Mutating a nanobody against the B12-binding domain of a corrinoid protein

The starting design is this nanobody: EVQLVESGGGLVQPGGSLRLSCAASGFDLFYSYGIHWVRRAPGKGEELVARIRALSGFTYYADSVKGRFTISADISKNTAYLQMNSLRVEDTAVYYCARESKLSGSIYSIDSLDHWGQGTLVTVSS

Its target is the B12-binding domain of the trimethylamine corrinoid protein from Methanosarcina barkeri: LGTVAIGTIEGDIHSIGKDIVASMLNIAGFKVVDLGRDVPINTFVEKVKELKPQVVASSALMTTTMVNQIQIEEQLKEAGVRDQVKTMVGGAPVTQDWADKIGADIYGESANDAVAKVKAALNV

Numbering is sequential along each chain and follows no antibody scheme. Every binding verdict comes from a computed assessment of a modelled structure; nothing is measured.

In the binder's CDR2 loop, Arg51 and Arg53 form salt bridges with target Glu74, though both lie near the like-charged target Lys77, and Leu55 rests on target Ile70 and Lys101. In CDR1, Tyr31 also meets target Lys101. In CDR3, Glu100 pairs with target Lys77, while Ile107 and Tyr108 cover target Glu78. All mutations are in the binder, and each variant is built on the incumbent, the best design so far.

1. Arg53 bridges to target Glu74, Leu55 rests on target Ile70 and Lys101, and Ser106 grazes target Lys77 and Gly80. If I introduce R53F, L55W and S106N, does binding go down? Yes, it is predicted to drop sharply. No reliable pose emerges. Two bulky rings may not fit in CDR2, though no single mutation can be blamed.

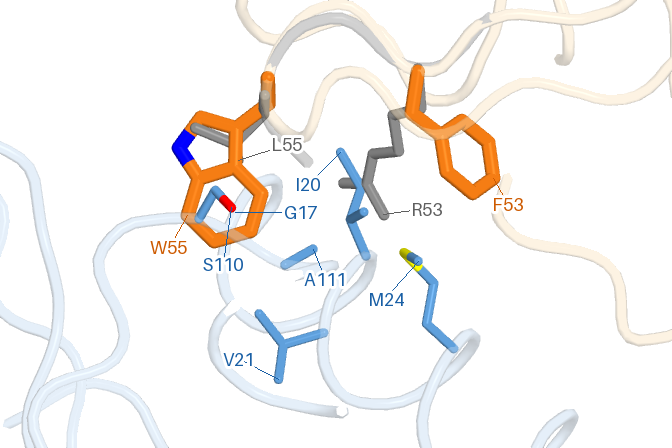
R53F and L55W, with the old binder overlaid on the new pose, old side chains gray, new ones orange, and target residues including Ile20, Val21 and Met24 blue. Dashes in these pictures mark polar contacts in a single prediction; the text goes by what most predictions agree on, which may be fewer bonds.

2. Ser104 in CDR3 brushes target Lys77, Arg82 and Asp83. What happens to binding in the S104A variant? It is predicted to go up, making this the incumbent. Ala104 itself touches little, but binder Gly105 gains a backbone-to-backbone hydrogen bond with target Arg82, and binder Lys102 meets target Gly103. Alanine probably helps indirectly, by settling the loop.

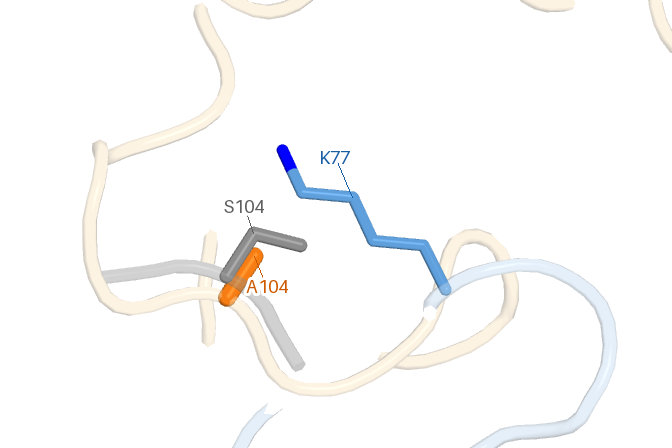
S104A beside target Lys77.

3. Arg53 pairs with target Glu74, Leu55 covers target Ile70, and Tyr108 hydrogen-bonds to the backbone of target Glu78. Is binding with R53H, L55W and Y108H tighter, looser or the same? Much looser, by prediction. The binder cannot be placed with confidence, perhaps because three contacting side chains change shape at once.

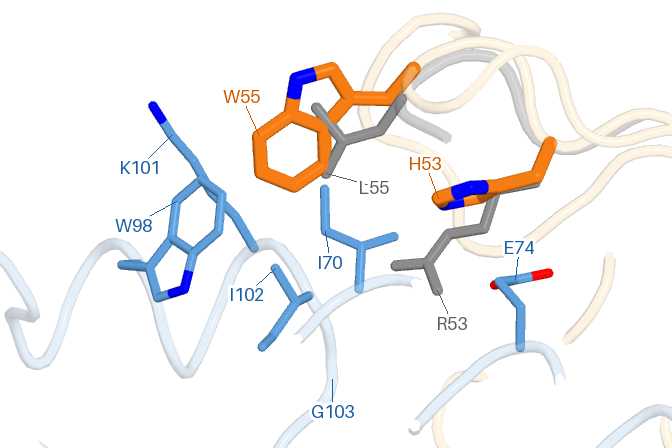
R53H and L55W near target Ile70, Glu74, Trp98 and Lys101.

4. In CDR2, Arg53 reaches target Glu74 and the backbone of target Lys101 and Ile102, Ser56 touches target Ile70, and Phe58 lies against target Glu78. If I introduce R53N, S56A and F58S, does binding go down? No, predicted binding rises, and all three carry forward. Asn53 and Ser58 hydrogen-bond to target Glu74, while Ala56 bonds through its backbone to target Gln71. Binder Ser32 gains a backbone bond with target Lys101 as binder Tyr33 loses its bond to target Asp100. Neutral donors may satisfy Glu74 without repelling target Lys77, but the three mutations share the credit.

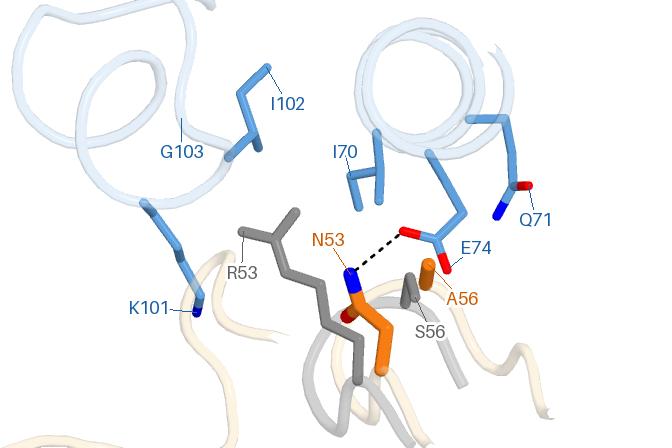
R53N and S56A with target Ile70, Gln71 and Glu74.

5. Leu55 now nestles against target Ile70, Lys101 and Ile102, Ser58 bonds to target Glu74, and binder Ser101 has no lasting contact. What happens to binding with L55V, S58Y and S101T? It is expected to fall steeply, and the pose becomes uncertain. Valine may be too short for leucine's patch, and tyrosine too long to replace serine's bond.

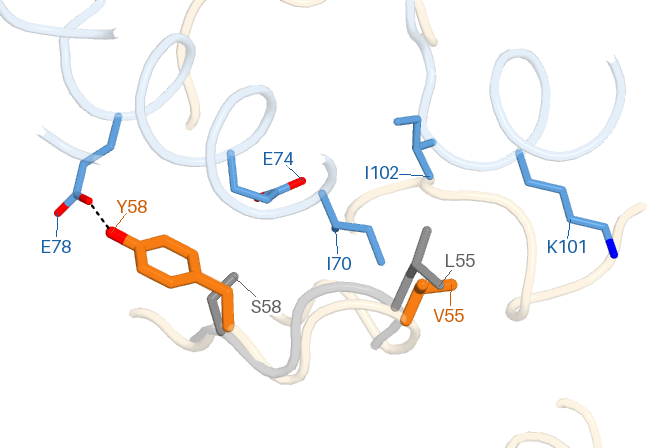
L55V and S58Y near target Ile70, Glu74 and Glu78.

6. Tyr31 leans on target Lys101, Leu55 covers target Ile70 and Ile102, and Ala104 skims target Lys77 and Arg82. Do Y31N, L55E and A104D make binding tighter, looser or the same? Far looser in the prediction, with no dependable placement. Burying a carboxylate against two isoleucines is one plausible cost.

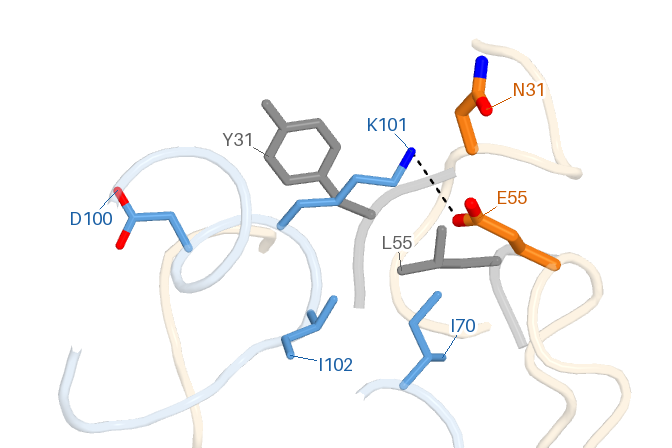
L55E and Y31N with target Ile70, Asp100, Lys101 and Ile102.

7. Ser32 in CDR1 shares a backbone hydrogen bond with target Lys101 and touches target Ile102. If I introduce S32A, does binding go down? No, it is predicted to hold about steady, and the incumbent stays. Ala32 makes no stable contact and binder Leu55 leaves target Ile102, but binder Tyr33 meets target Ile102 and Gly103 and bonds to the backbone of target Asp100. Gains and losses seem to cancel.

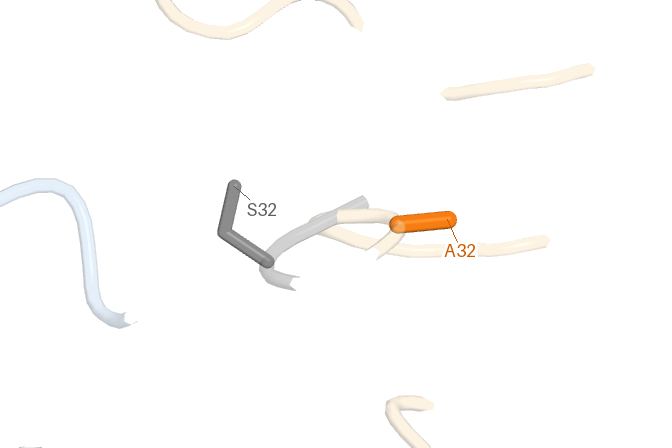
S32A, with the old binder overlaid on the new pose and no target residue near enough to draw.

8. Asn53 bonds to target Glu74, Gly105 bonds to the backbone of target Arg82, and Tyr108 now only grazes target Glu78. What happens to binding with N53R, G105R and Y108N? Computed binding falls a long way, leaving no trustworthy pose. Earlier designs accommodate Arg53, so suspicion also falls on placing a bulky positive side chain beside target Arg82.

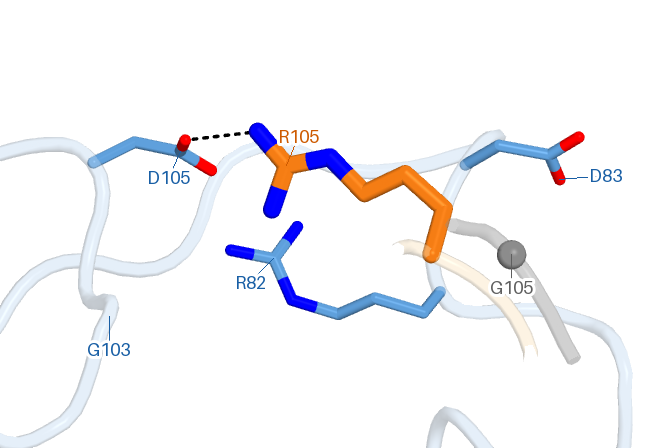
G105R near target Arg82, Asp83 and Asp105.

9. Asn53 lies against target Glu74 and donates a hydrogen bond to it. What is the verdict on N53K: tighter, looser or the same? Much looser, the prediction says. This mutation alone leaves the pose unresolved. Lysine may be repelled by target Lys77 while lacking arginine's ability to bond to several backbone groups at once.

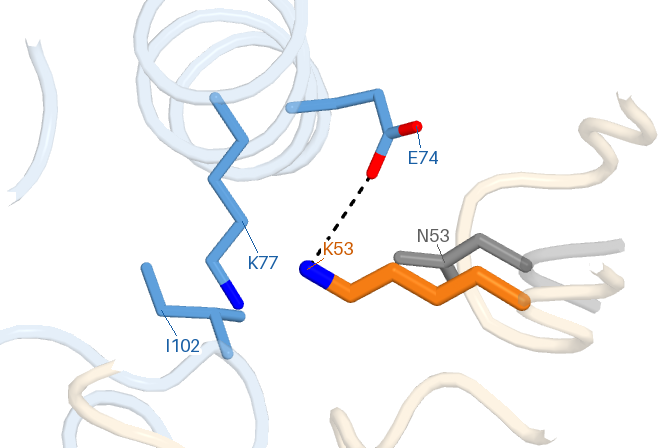
N53K with target Glu74, Lys77 and Ile102.

10. Leu55 sits on target Ile70, Lys101 and Ile102, Ala104 brushes target Lys77 and Arg82, and Gly105 holds that arginine's backbone. If I introduce L55A, A104S and G105S, does binding go down? Yes, modelled binding drops heavily, and no convincing complex forms. Undoing the helpful Ala104 probably costs something, as may shrinking leucine and losing glycine's flexibility.

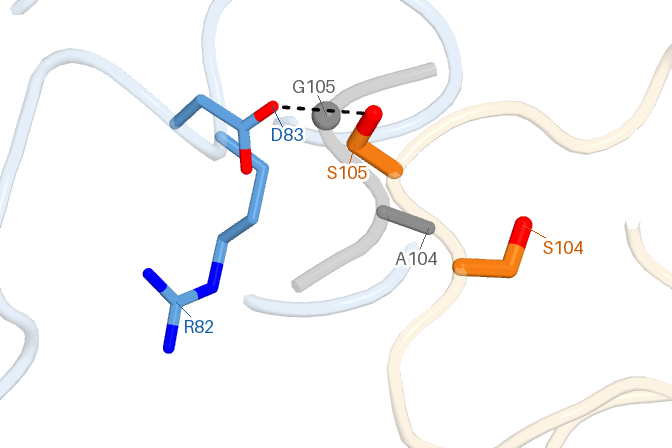
G105S and A104S beside target Arg82 and Asp83.

11. Ser32 bonds to the backbone of target Lys101, Ala104 skims target Lys77 and Arg82, and Tyr108 lightly meets target Glu78. What happens to binding with S32A, A104S and Y108N? It is predicted to go far down, without a settled pose. Since S32A alone is about neutral, the CDR3 mutations are the likelier cause, although those light contacts do not explain so large a loss.

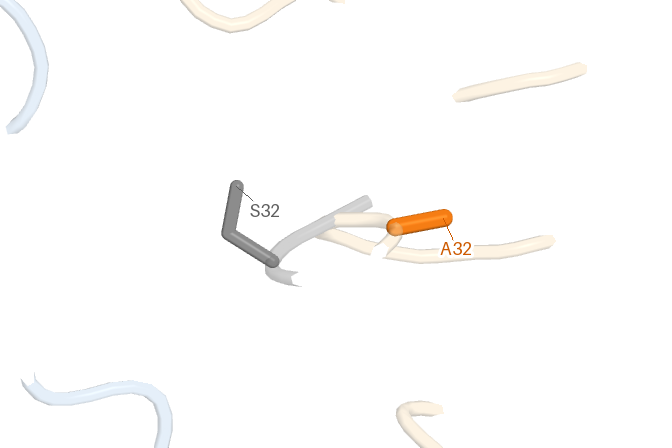
S32A, with the old binder laid onto the new pose and no target residue within drawing range.

12. Ala56 touches target Glu74 and bonds through its backbone to target Gln71. Is binding with A56S tighter, looser or the same? Looser, as computed. Ser56 only grazes target Ile70, Gln71 and Glu74, and binder Ser58 loses its bond to Glu74, though binder Tyr108 gains one to the backbone of target Glu78. The added hydroxyl apparently disturbs a close fit.

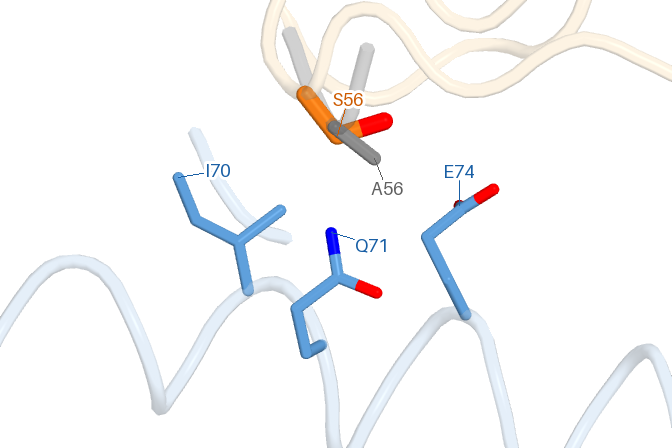
A56S with target Ile70, Gln71 and Glu74.

13. Phe30 brushes target Lys101, Tyr31 rests on it, and Gly105 bonds to the backbone of target Arg82. If I introduce F30Y, Y31Q and G105N, does binding go down? Yes, a large drop is predicted. Tyr30 gains a backbone bond to target Lys101, but Gln31 scarcely reaches that lysine, and Asn105 trades the Arg82 bond for one to target Asp83. The new bonds seem a poor exchange for the ring contact and backbone pairing.

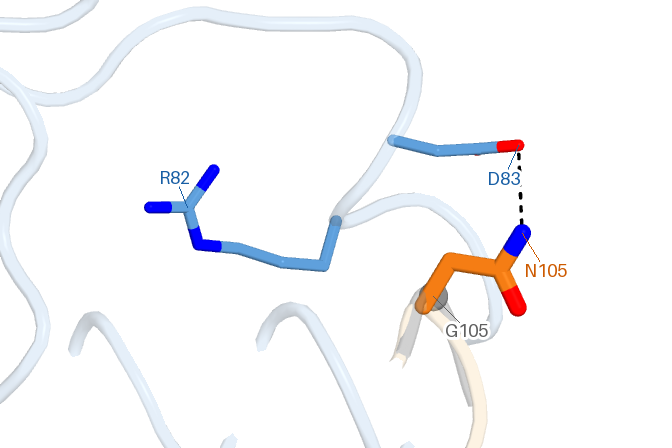
G105N beside target Arg82 and Asp83.

14. Ser32 contacts target Lys101 and Ile102, Ala56 fits against target Gln71 and Glu74, and Ile107 lies on target Lys77 and Glu78, pairing backbones with the lysine. What happens to binding with S32Q, A56Y and I107Y? It is expected to weaken greatly, and the placement is unreliable. All three side chains grow, so crowding is plausible.

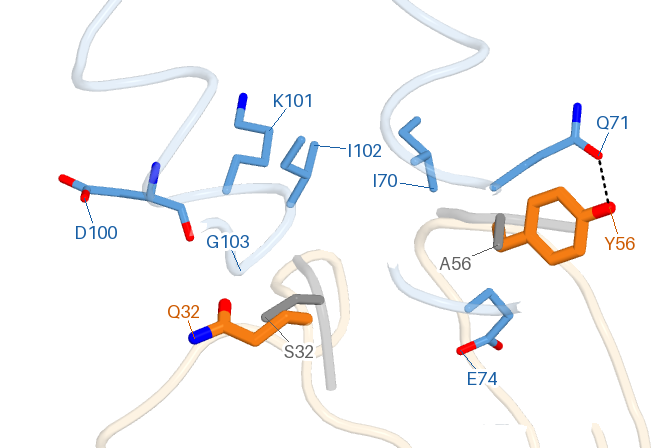
S32Q and A56Y near target Gln71, Glu74, Lys101 and Ile102.

15. Phe30 grazes target Lys101, Ser32 bonds to that lysine's backbone, and Ser112 in CDR3 has no steady partner. Do F30D, S32G and S112G make binding tighter, looser or the same? Tighter by prediction, and this variant becomes the incumbent. The new residues touch little or nothing, but binder Tyr31 gains a hydrogen bond to target Asp97 and binder Ala56 meets target Ile70. Against that, binder Glu100 nears the like-charged target Glu74 and binder Leu55 leaves target Ile102. A more flexible CDR1 may seat better, though no mutation is isolated.

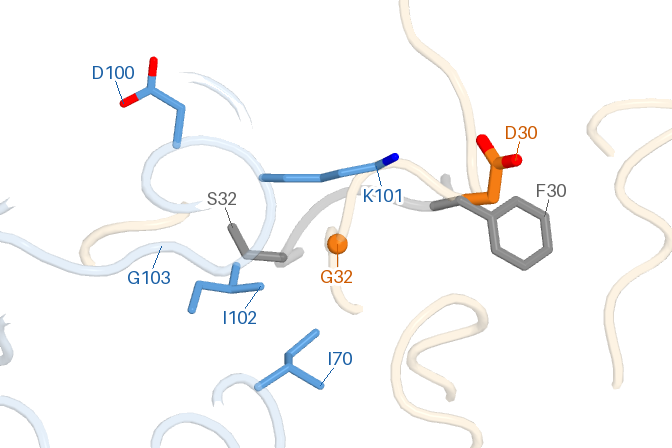
S32G and F30D with target Ile70, Asp100 and Lys101.

16. Asp30 and Gly32 both skim target Lys101, and Asn53 bonds to target Glu74. If I introduce D30F, G32S and N53R, does binding go down? Yes, predicted binding drops. Arg53 recovers its salt bridge and backbone bonds but again lies near target Lys77. Binder Tyr33 replaces binder Lys102 in bonding to target Asp100, and binder Tyr31 loses its bond to target Asp97. Repulsion and lost bonds may outweigh the restored contacts.

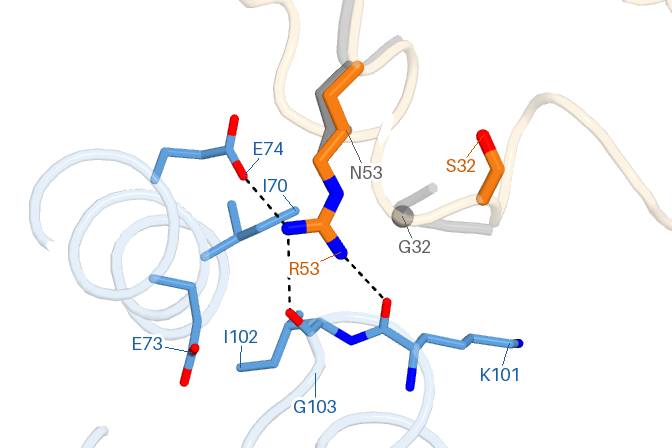
N53R and G32S near target Ile70, Glu74, Lys101 and Ile102.

17. Leu55 covers target Ile70 and Lys101, Ala104 brushes target Lys77 and Arg82, and Ile107 rests on target Lys77 and Glu78. What happens to binding with L55Y, A104D and I107E? It is predicted to plunge, with no credible pose. Tyrosine may overfill leucine's place, and the new acids may repel target Glu78 and Asp83.

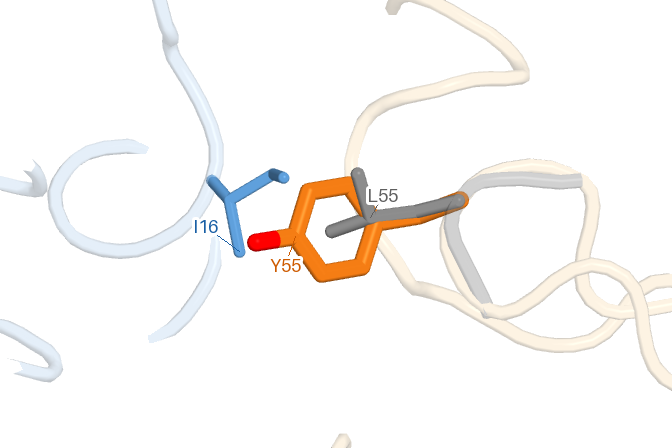
L55Y near target Ile16, with the old binder overlaid on the new pose.

18. Gly32 grazes target Ile70 and Lys101, Ala56 contacts target Ile70, Gln71 and Glu74, and binder Leu103 has no lasting contact. Is binding with G32A, A56S and L103Y tighter, looser or the same? Looser, as modelled. Ala32 gains a backbone bond with target Lys101, binder Asp30 forms a salt bridge to it, and Tyr103 just reaches target Asp83. Yet binder Tyr31 and Ser58 lose their bonds to target Asp97 and Glu74. The latter loss repeats variant 12, suggesting that A56S contributes.

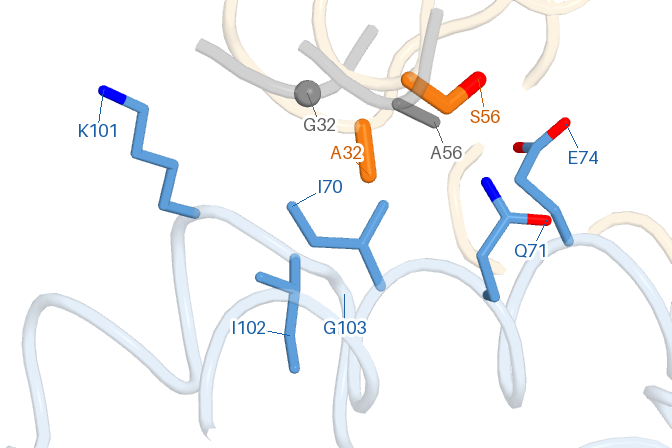
A56S and G32A with target Ile70, Gln71, Glu74 and Lys101.

The best design is variant 15, which carries F30D, S32G, R53N, S56A, F58S, S104A and S112G. Its interface is confidently modelled, and it is predicted to bind far better than the start.

Its sequence is: EVQLVESGGGLVQPGGSLRLSCAASGFDLDYGYGIHWVRRAPGKGEELVARINALAGSTYYADSVKGRFTISADISKNTAYLQMNSLRVEDTAVYYCARESKLAGSIYSIDGLDHWGQGTLVTVSS

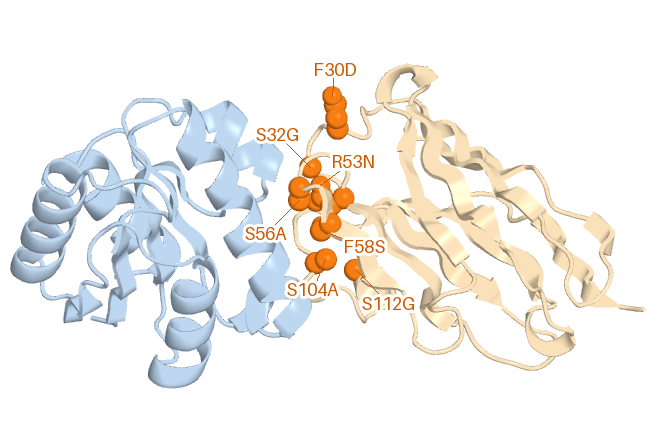
The whole final complex, with the target pale blue, the binder pale orange and side chains that differ from the start as orange spheres.

The predictions favor a binder that surrounds target Glu74 with a salt bridge from Arg51 and hydrogen bonds from small neutral side chains, Asn53 and Ser58. They favor alanine at binder position 56, close against target Ile70 and Gln71, and leucine at 55, across target Ile70 and Lys101. Every variant replacing that leucine fares far worse, though always with other mutations present.

On either side, the favored design keeps binder Tyr31, whose ring rests on target Lys101 while it bonds to target Asp97, and small CDR3 residues, Ala104 and Gly105, that appear to allow backbone pairing with target Arg82. Binder Glu100 supplies an acid for target Lys77, and binder Lys102 bonds to the backbone of target Asp100 and Lys101. The hydrophobic Ile107 and aromatic Tyr108 of the binder cover target Lys77 and Glu78 and bond to their backbone.

The predictions disfavor lysine at binder position 53 and serine at 56, each tested alone. Less directly, they argue against bulky rings in CDR2, acids at 55, 104 or 107, and replacing binder Tyr31, Gly105 or Tyr108. An added salt bridge does not by itself promise tighter predicted binding, since neighboring charges and the fit of the loops appear to matter as much.